# Fitting a helical minibinder to an electron transfer flavoprotein

Loops pose a chemical problem for a binder: they expose backbone groups and charged side chains that are already well served by water, so burying them has a cost. The site studied here, on an electron transfer flavoprotein from Cyanophyceae, combined such loops with neighbouring phenylalanines.

Target sequence: MKLRNFSLSLISLMAITTVATGAPYQSVNSQNAPAMKPEGSMMKPEGSMMKPQGTMAMRSGKFVKAEHPTQGSVMLVKEGGKSYLTFDKTFKTDAGPDLYVILYRTSQPPIGGIKEKDYVQVAKLQKVSGAQRYAIPQTVKPENFSSVAIWCRKFNATFGYASLGK

Starting binder, 69 residues: QKLTLTEEFKLNYEEYKKMIEEAEKEELEELKKQGASEEALEKVKEDYKAQKKRPYKFLVRIYKKKAAQ

The two are predicted to dock like this:
């Protein structure tokens, strides 16, 4: 019988989702460019005043360390009536068991002891580094949450988090 | 049968270390496929060397809390 090594399982989990083909590492130090609001869509990003406001409500934040070093940026976006969390290519956190992406009610989750009523699970963390995208379950209202966290469920520990701006 | 807290600590510490080793291996393999420089590979190895030192103190803190309950 073949060994069911947890190492193999971990690799399968990480490798199944294709990392972006050819999304190169750009180890830039200022990789935390405050996500440019994608206002530049047309030839006249502003001013075509016919569309009222013209501002998309996109919330974003930079990951900061909690229990573990964590870096990169996350953006909450709406596309096609669905909401997503997108991590930029500079995202990185420590490896660890049972890591999840969660939305947390306040802007700063505690470093440990998160209570069930205060968060919602978005997904198991796919990779510890690099650009990633997570669909937010349709039953979740993202406006009810003020931060994104990388959370170890097994130990109830926050690896890192990003406060979401309005 | 239920593990003692000491046995549970040791198992979790070994699992944690193995996950870090596998994450390092996976990241290095991906970078090699992308043609990363030896310098970039070495930086990743150094980052993982630092990362491997973090689980012990973290787990000590977790298991001291469990023992106090």
């Amino acid at each position: 019988m073949k060994l069911r090594n947890f190492s193999l399982s971990l690799i399968s989990l990480m490798a199944i989702t294709t990392v972006a083909t050819g999304a190169p590492y750009q180890s830039v130090n200022s990789q935390n460019a405050p996500a440019m609001k994608p206002e530049g869509s047309m030839m006249k990003p502003e001013g075509s005043m016919m569309k009222p406001q013209g501002t998309m409500a996109m919330r974003s934040g930079k990951f900061v360390k909690a229990e573990h070093p964590t870096q990169g940026s996350v953006m909450l976006v709406k596309e096609g009536g669905k909401s997503y969390l997108t991590f930029d290519k500079t995202f990185k956190t420590d490896a660890g068991p049972d890591l999840y992406v969660i939305l947390y009610r306040t802007s700063q989750p505690p470093i440990g002891g998160i209570k069930e009523k205060d968060y919602v699970q978005v997904a198991k963390l796919q990779k510890v580094s690099g650009a990633q995208r997570y669909a937010i379950p349709q039953t979740v209202k993202p406006e009810n949450f003020s931060s994104v966290a990388i959370w170890c469920r097994k130990f109830n520990a926050t690896f890192g988090y990003a406060s979401l701006g309005k | 049968q239920k593990l003692t807290l000491t046995e549970e600590f040791k198992l979790n510490y070994e699992e944690y270390k193995k996950m870090i080793e596998e994450a390092e291996k996976e990241e290095l393999e991906e970078l090699k496929k992308q043609g990363a420089s030896e310098e970039a590979l070495e930086k990743v190895k150094e980052d993982y060397k630092a990362q491997k030192k973090r689980p012990y103190k973290f787990l000590v803190r977790i298991y001291k809390k469990k023992a106090a309950q």

All structures and effects described here were computed, and none was confirmed by experiment. Each variant was built on the baseline, meaning the best design up to that point, and compared with it. Residues belong to the binder unless marked as the target's.

## The flank near target Lys92

Glu22Leu + Tyr48Trp replaced a glutamate with no steady target contact and a tyrosine that grazed target Lys92 and Val128. In this variant, the predicted interaction was weakened. Leu22 found no partner, and Trp48 only brushed target Ala95. The binder shifted, losing the Glu27 salt bridge to target Lys92, while Tyr16 traded its hydrogen bond to target His68 for one to the target Ala95 backbone. The lost bridge may have mattered, but neither replacement could be blamed individually.

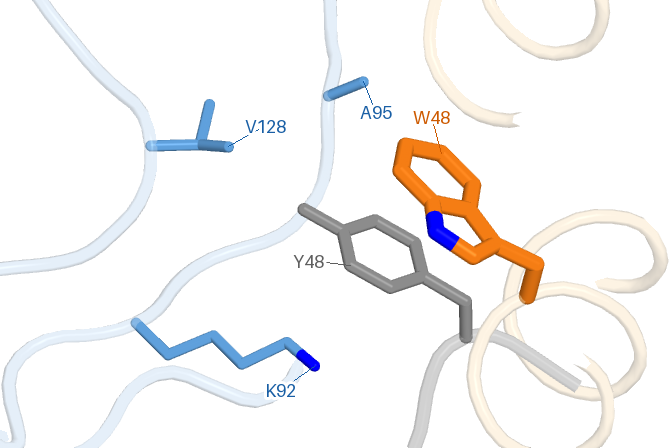
Tyr48Trp with target Lys92, Ala95 and Val128, in the close-up colours of gray for the old side chain, orange for the new and blue for the target. The close-ups each come from a single predicted structure, whose polar contacts are dashed; only those that persist from model to model count as bonds in the text.

Gln34Asn shortened an amide side chain that had no lasting contact with the target. The prediction placed it about level with the baseline. The pose moved, but Asn34 was equally unengaged, which probably explained the tolerance.

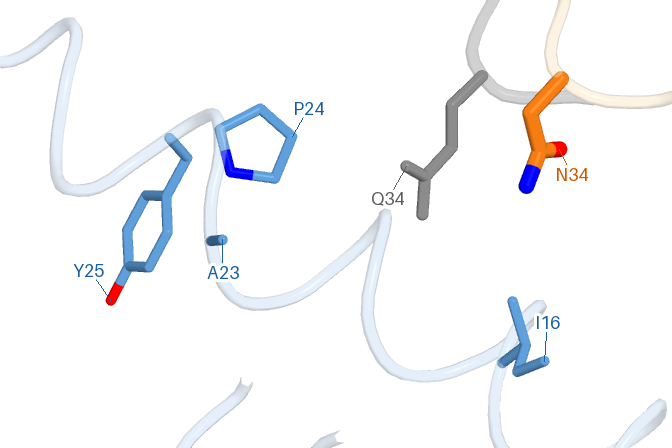
Gln34Asn with target Ile16, Ala23, Pro24 and Tyr25.

Leu31Phe + Gln51Met altered a leucine without steady target contact and a glutamine that lay against target Asp94 and hydrogen-bonded to the target Ala95 backbone. Predicted affinity fell sharply, and no reliable binding mode emerged. Methionine cannot reproduce an amide's hydrogen bonding, a plausible cause, although Phe31 may also have contributed.

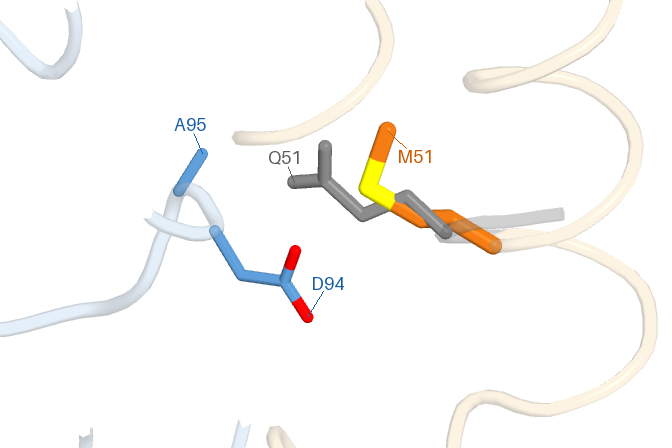
Gln51Met, laid onto the earlier design's pose, with target Asp94 and Ala95.

Glu27Ile removed the carboxylate paired with target Lys92. The computed result was a setback. Ile27 made no steady contact and the binder moved, suggesting that this position needed reach and negative charge more than hydrophobic surface.

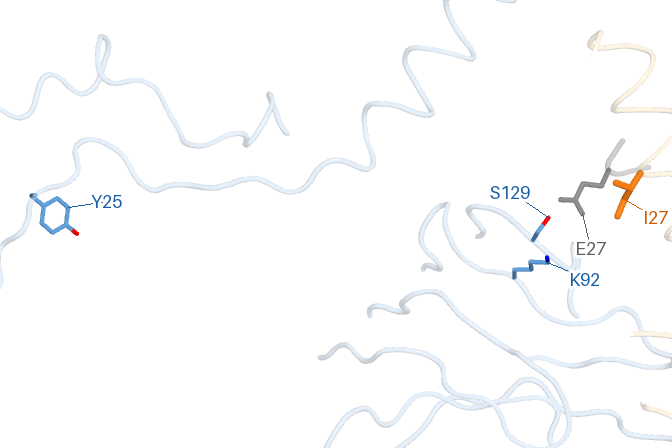
Glu27Ile with target Tyr25, Lys92 and Ser129.

## The second helix and its neighbours

Arg54Leu replaced an arginine that rested on target Pro69 and formed a salt bridge with target Asp94. The modelled interaction was greatly weakened, and the binder could not be placed with confidence. Leucine offered nonpolar surface but presumably left the aspartate without a partner.

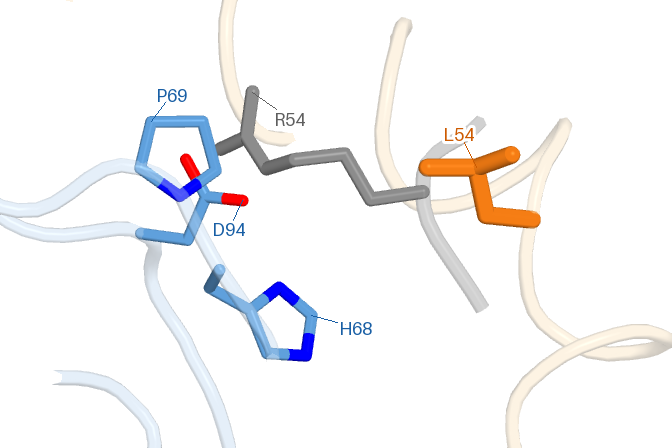
Arg54Leu with target His68, Pro69 and Asp94.

Ile62Tyr put an aromatic ring where isoleucine had packed against target Phe155. The prediction ranked it above the baseline, and it was carried forward. Tyr62 met the same phenylalanine in an adjusted pose. A broad ring may have covered that aromatic surface better than a branched aliphatic chain.

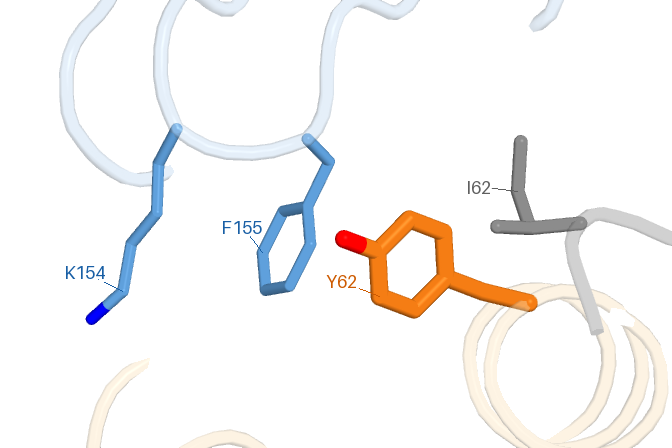
Ile62Tyr with target Lys154 and Phe155.

Tyr16Leu + Phe58Tyr changed a ring on each helix. Tyr16 had hydrogen-bonded to target His68 and packed against target Gly96, Pro97, Phe155 and Phe159, while Phe58 had lain on target Glu67, Phe155 and Ala157. Predicted affinity stayed about level, so the baseline was retained.

Leu16 only skimmed the target loop from Ala95 to Pro97, and the Glu15 bridge to target Lys154 disappeared. Tyr58, however, made a backbone hydrogen bond with target Glu67 and packed on target His68, Phe155, Ala157 and Phe159. In the shifted pose, Asp47 paired with target Lys92, and Tyr56 reached target His68 and the target Ala95 backbone. Gains and losses apparently cancelled.

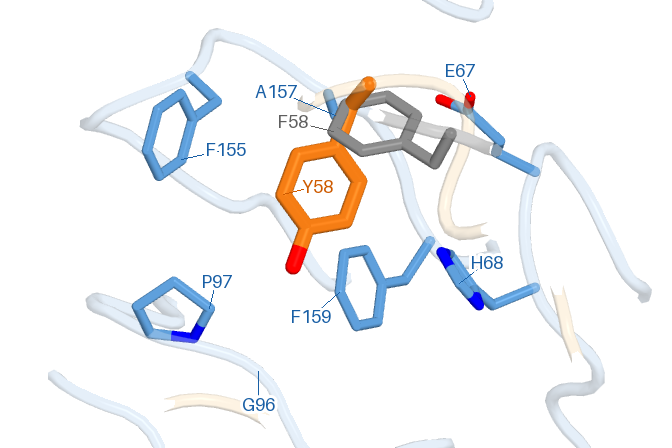
Phe58Tyr with target Glu67, His68, Phe155, Ala157 and Phe159.

Lys18Glu + Gln51Trp reversed a charge that had no steady partner and replaced the glutamine contacting target Asp94 and Ala95. The computed outcome was a severe setback, with no dependable pose. As with methionine, losing the amide at position 51 was a likely cause, perhaps compounded by bulk, though the accompanying replacement prevented a firm assignment.

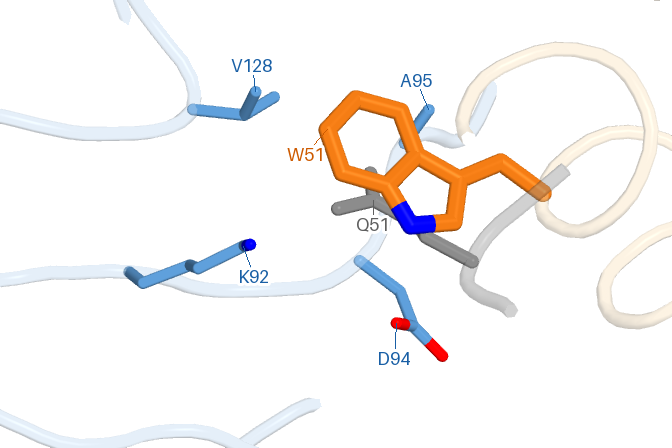
Gln51Trp with target Lys92, Asp94, Ala95 and Val128.

Arg54His put a shorter, mostly neutral side chain in place of the arginine touching target Pro69 and Asp94. The predicted interaction was much weaker. His54 held no steady contact. As the binder moved, Tyr16 switched its hydrogen bond from target His68 to the target Ala95 backbone, and Phe58 exchanged packing on target Glu67 for a backbone hydrogen bond there and packing on target His68. Together with the leucine result, this pointed to a need for a long, positive side chain.

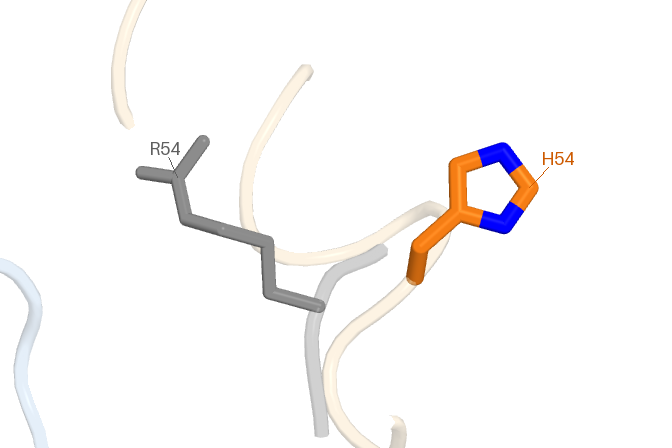
Arg54His, with the old binder laid onto the new pose and no target residue close enough to be drawn.

Lys18Met + Tyr62Ser changed the unengaged lysine and the ring lying on target Phe155. The prediction placed it below the baseline. Met18 had no steady partner, while Ser62 still touched the phenylalanine. Asp47 and Tyr48 engaged target Lys92, but Phe58 left target Glu67, and Tyr16 again swapped target His68 for the target Ala95 backbone. Poorer coverage by the small serine would fit the isoleucine and tyrosine results, although it was not tested alone.

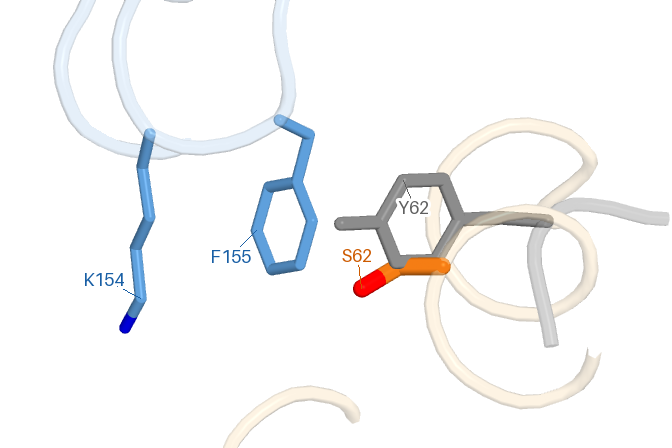
Tyr62Ser with target Lys154 and Phe155.

## Around the target's Ala95–Pro97 loop

Tyr16Trp + Met19Ile replaced two residues packed against target Gly96 and Pro97, the tyrosine also contacting target His68, Phe155 and Phe159. Predicted affinity rose, and this variant became the baseline. In a shifted pose, Trp16 packed against all of those residues and hydrogen-bonded to the target Ala95 backbone, while Ile19 covered target Ala95 through Pro97. Glycine leaves the backbone accessible, which may have suited an indole offering both a flat face and a hydrogen-bond donor. Credit belonged to the pair, since neither was tried alone.

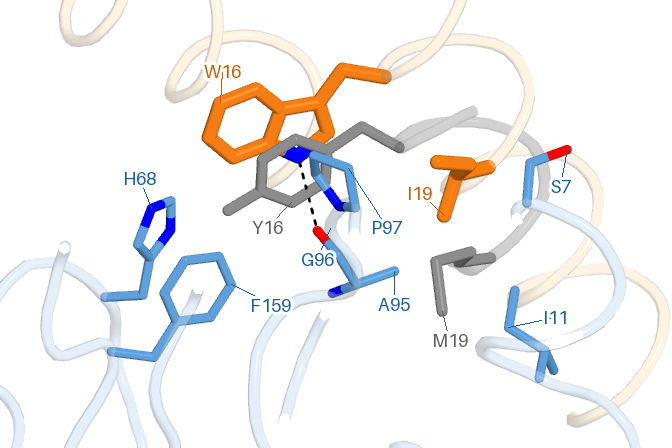
Tyr16Trp + Met19Ile with target His68, Ala95, Gly96, Pro97 and Phe159.

Lys18Arg + Lys45Arg exchanged two lysines that lacked steady target contacts. The change was computed to be roughly neutral. Although the pose moved, neither arginine found a partner, as might be expected of conservative replacements outside the interface.

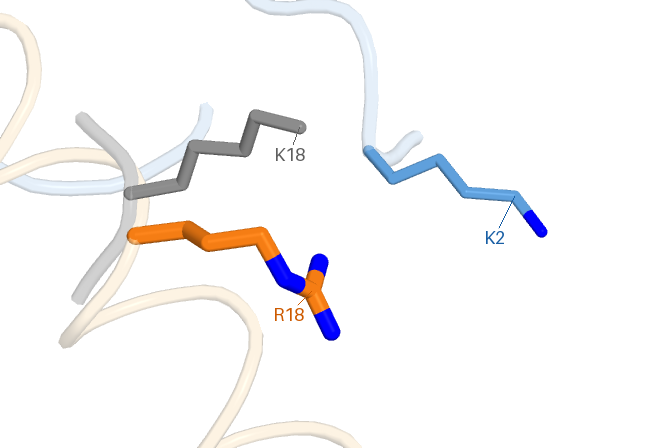
Lys18Arg with target Lys2.

Tyr48Leu removed the ring that lightly touched target Lys92 and Val128. The modelled interaction was weakened. Leu48 made no steady contact, the binder shifted, and Trp16 lost its packing on target His68. Tyr48 may have helped orient the binder, since the earlier tryptophan variant also moved and fared worse.

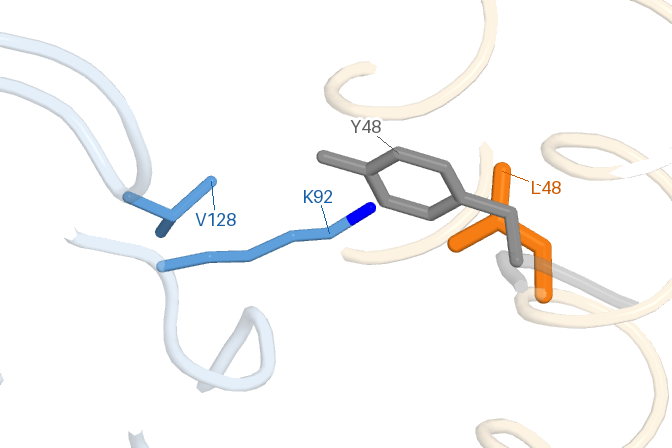
Tyr48Leu with target Lys92 and Val128.

Ala23Val enlarged a residue that just reached target Ala95 and Val128. The prediction put it far below the baseline and yielded no trustworthy pose. Valine may have crowded a close approach to the loop, and its branching also suits helices less well than alanine's methyl group.

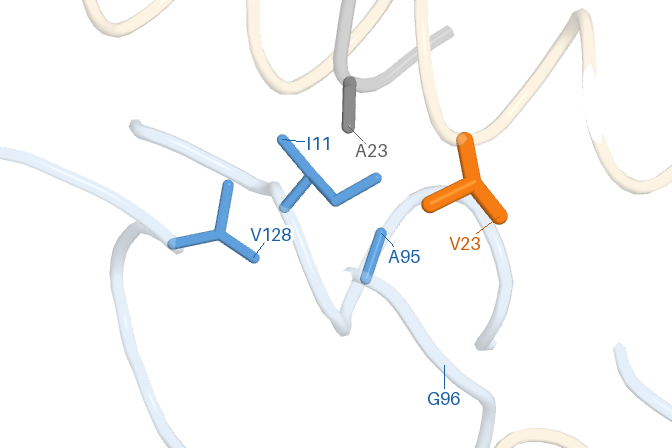
Ala23Val, laid onto the earlier design's pose, with target Ala95, Gly96 and Val128.

## Charged positions at the rim

Glu15Arg reversed the charge of the residue bridging to target Lys154. Predicted affinity stayed about level. Arg15 sat near that like-charged lysine, and Asn12 lost its hydrogen bond to it. These contacts did not explain the tolerance, though surrounding water may have screened the charges.

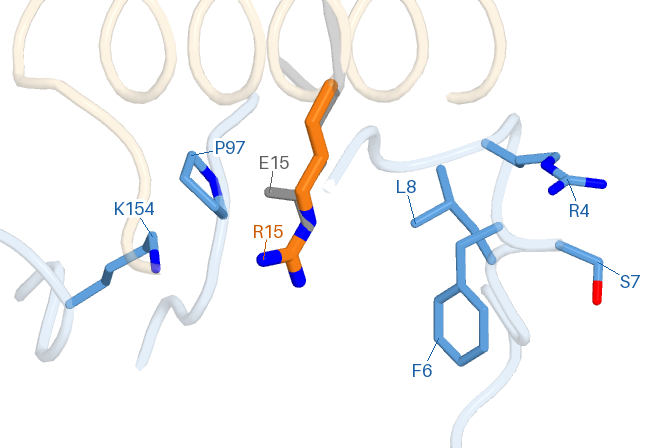
Glu15Arg with target Arg4, Phe6, Pro97 and Lys154.

Lys18Arg, now alone, replaced a lysine without steady target contact. The computed effect was essentially neutral. Arg18 also stayed unengaged, consistent with a position contributing little directly.

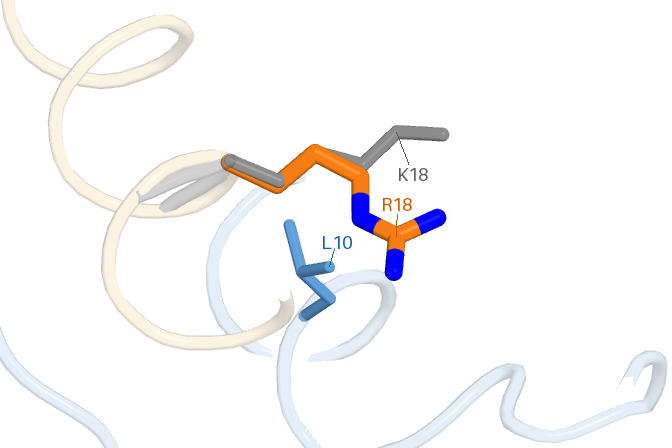
Lys18Arg, with the old binder laid onto the new pose, near target Leu10.

Arg61Lys altered the residue forming a salt bridge with target Glu67. The predicted interaction was preserved, and the baseline stood. Lys61 kept the bridge, and in the shifted pose Glu30 paired with target Lys127. Either positive side chain appeared adequate.

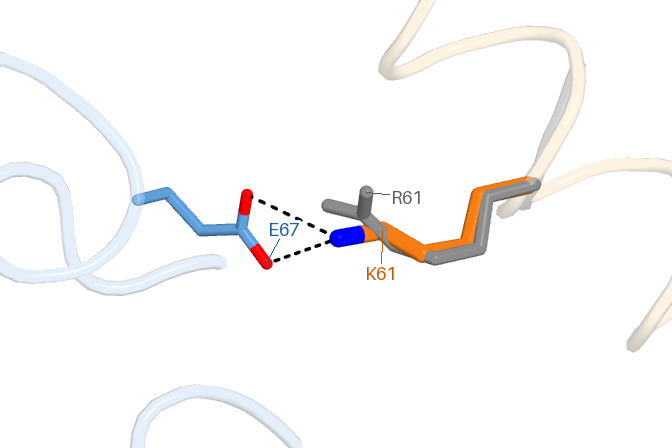
Arg61Lys, with the old binder laid onto the new pose, beside target Glu67.

## What the site asks of a binder

The best design carried Tyr16Trp + Met19Ile + Ile62Tyr. It ranked far above the starting binder and had a confidently predicted interface.

Its sequence: QKLTLTEEFKLNYEEWKKIIEEAEKEELEELKKQGASEEALEKVKEDYKAQKKRPYKFLVRYYKKKAAQ

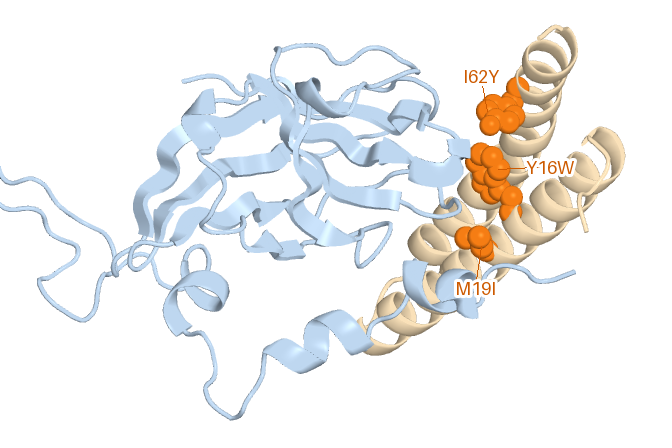
The whole final complex, with the target pale blue, the binder pale orange and side chains differing from the start as orange spheres.

The predictions favored broad hydrophobic coverage: Trp16 with Ile19 over the target's Ala95–Pro97 loop, and Tyr62 on target Phe155. Ile20 also packed on target Ala95, and Phe58 and Leu59 on target Phe155, though their individual contributions were not isolated.

Around this patch, they favored Arg54 for target Asp94, Glu27 for target Lys92 and, less certainly, Gln51 for the target Ala95 backbone. Position 23 was best left small and position 48 as tyrosine. Position 61 accepted arginine or lysine, position 15 tolerated charge reversal, and positions 18, 34 and 45 accepted conservative replacements. The changes to avoid were trading the polar anchors at positions 27, 51 and 54 for hydrophobic side chains, shortening Arg54 to histidine, and adding branched bulk at position 23.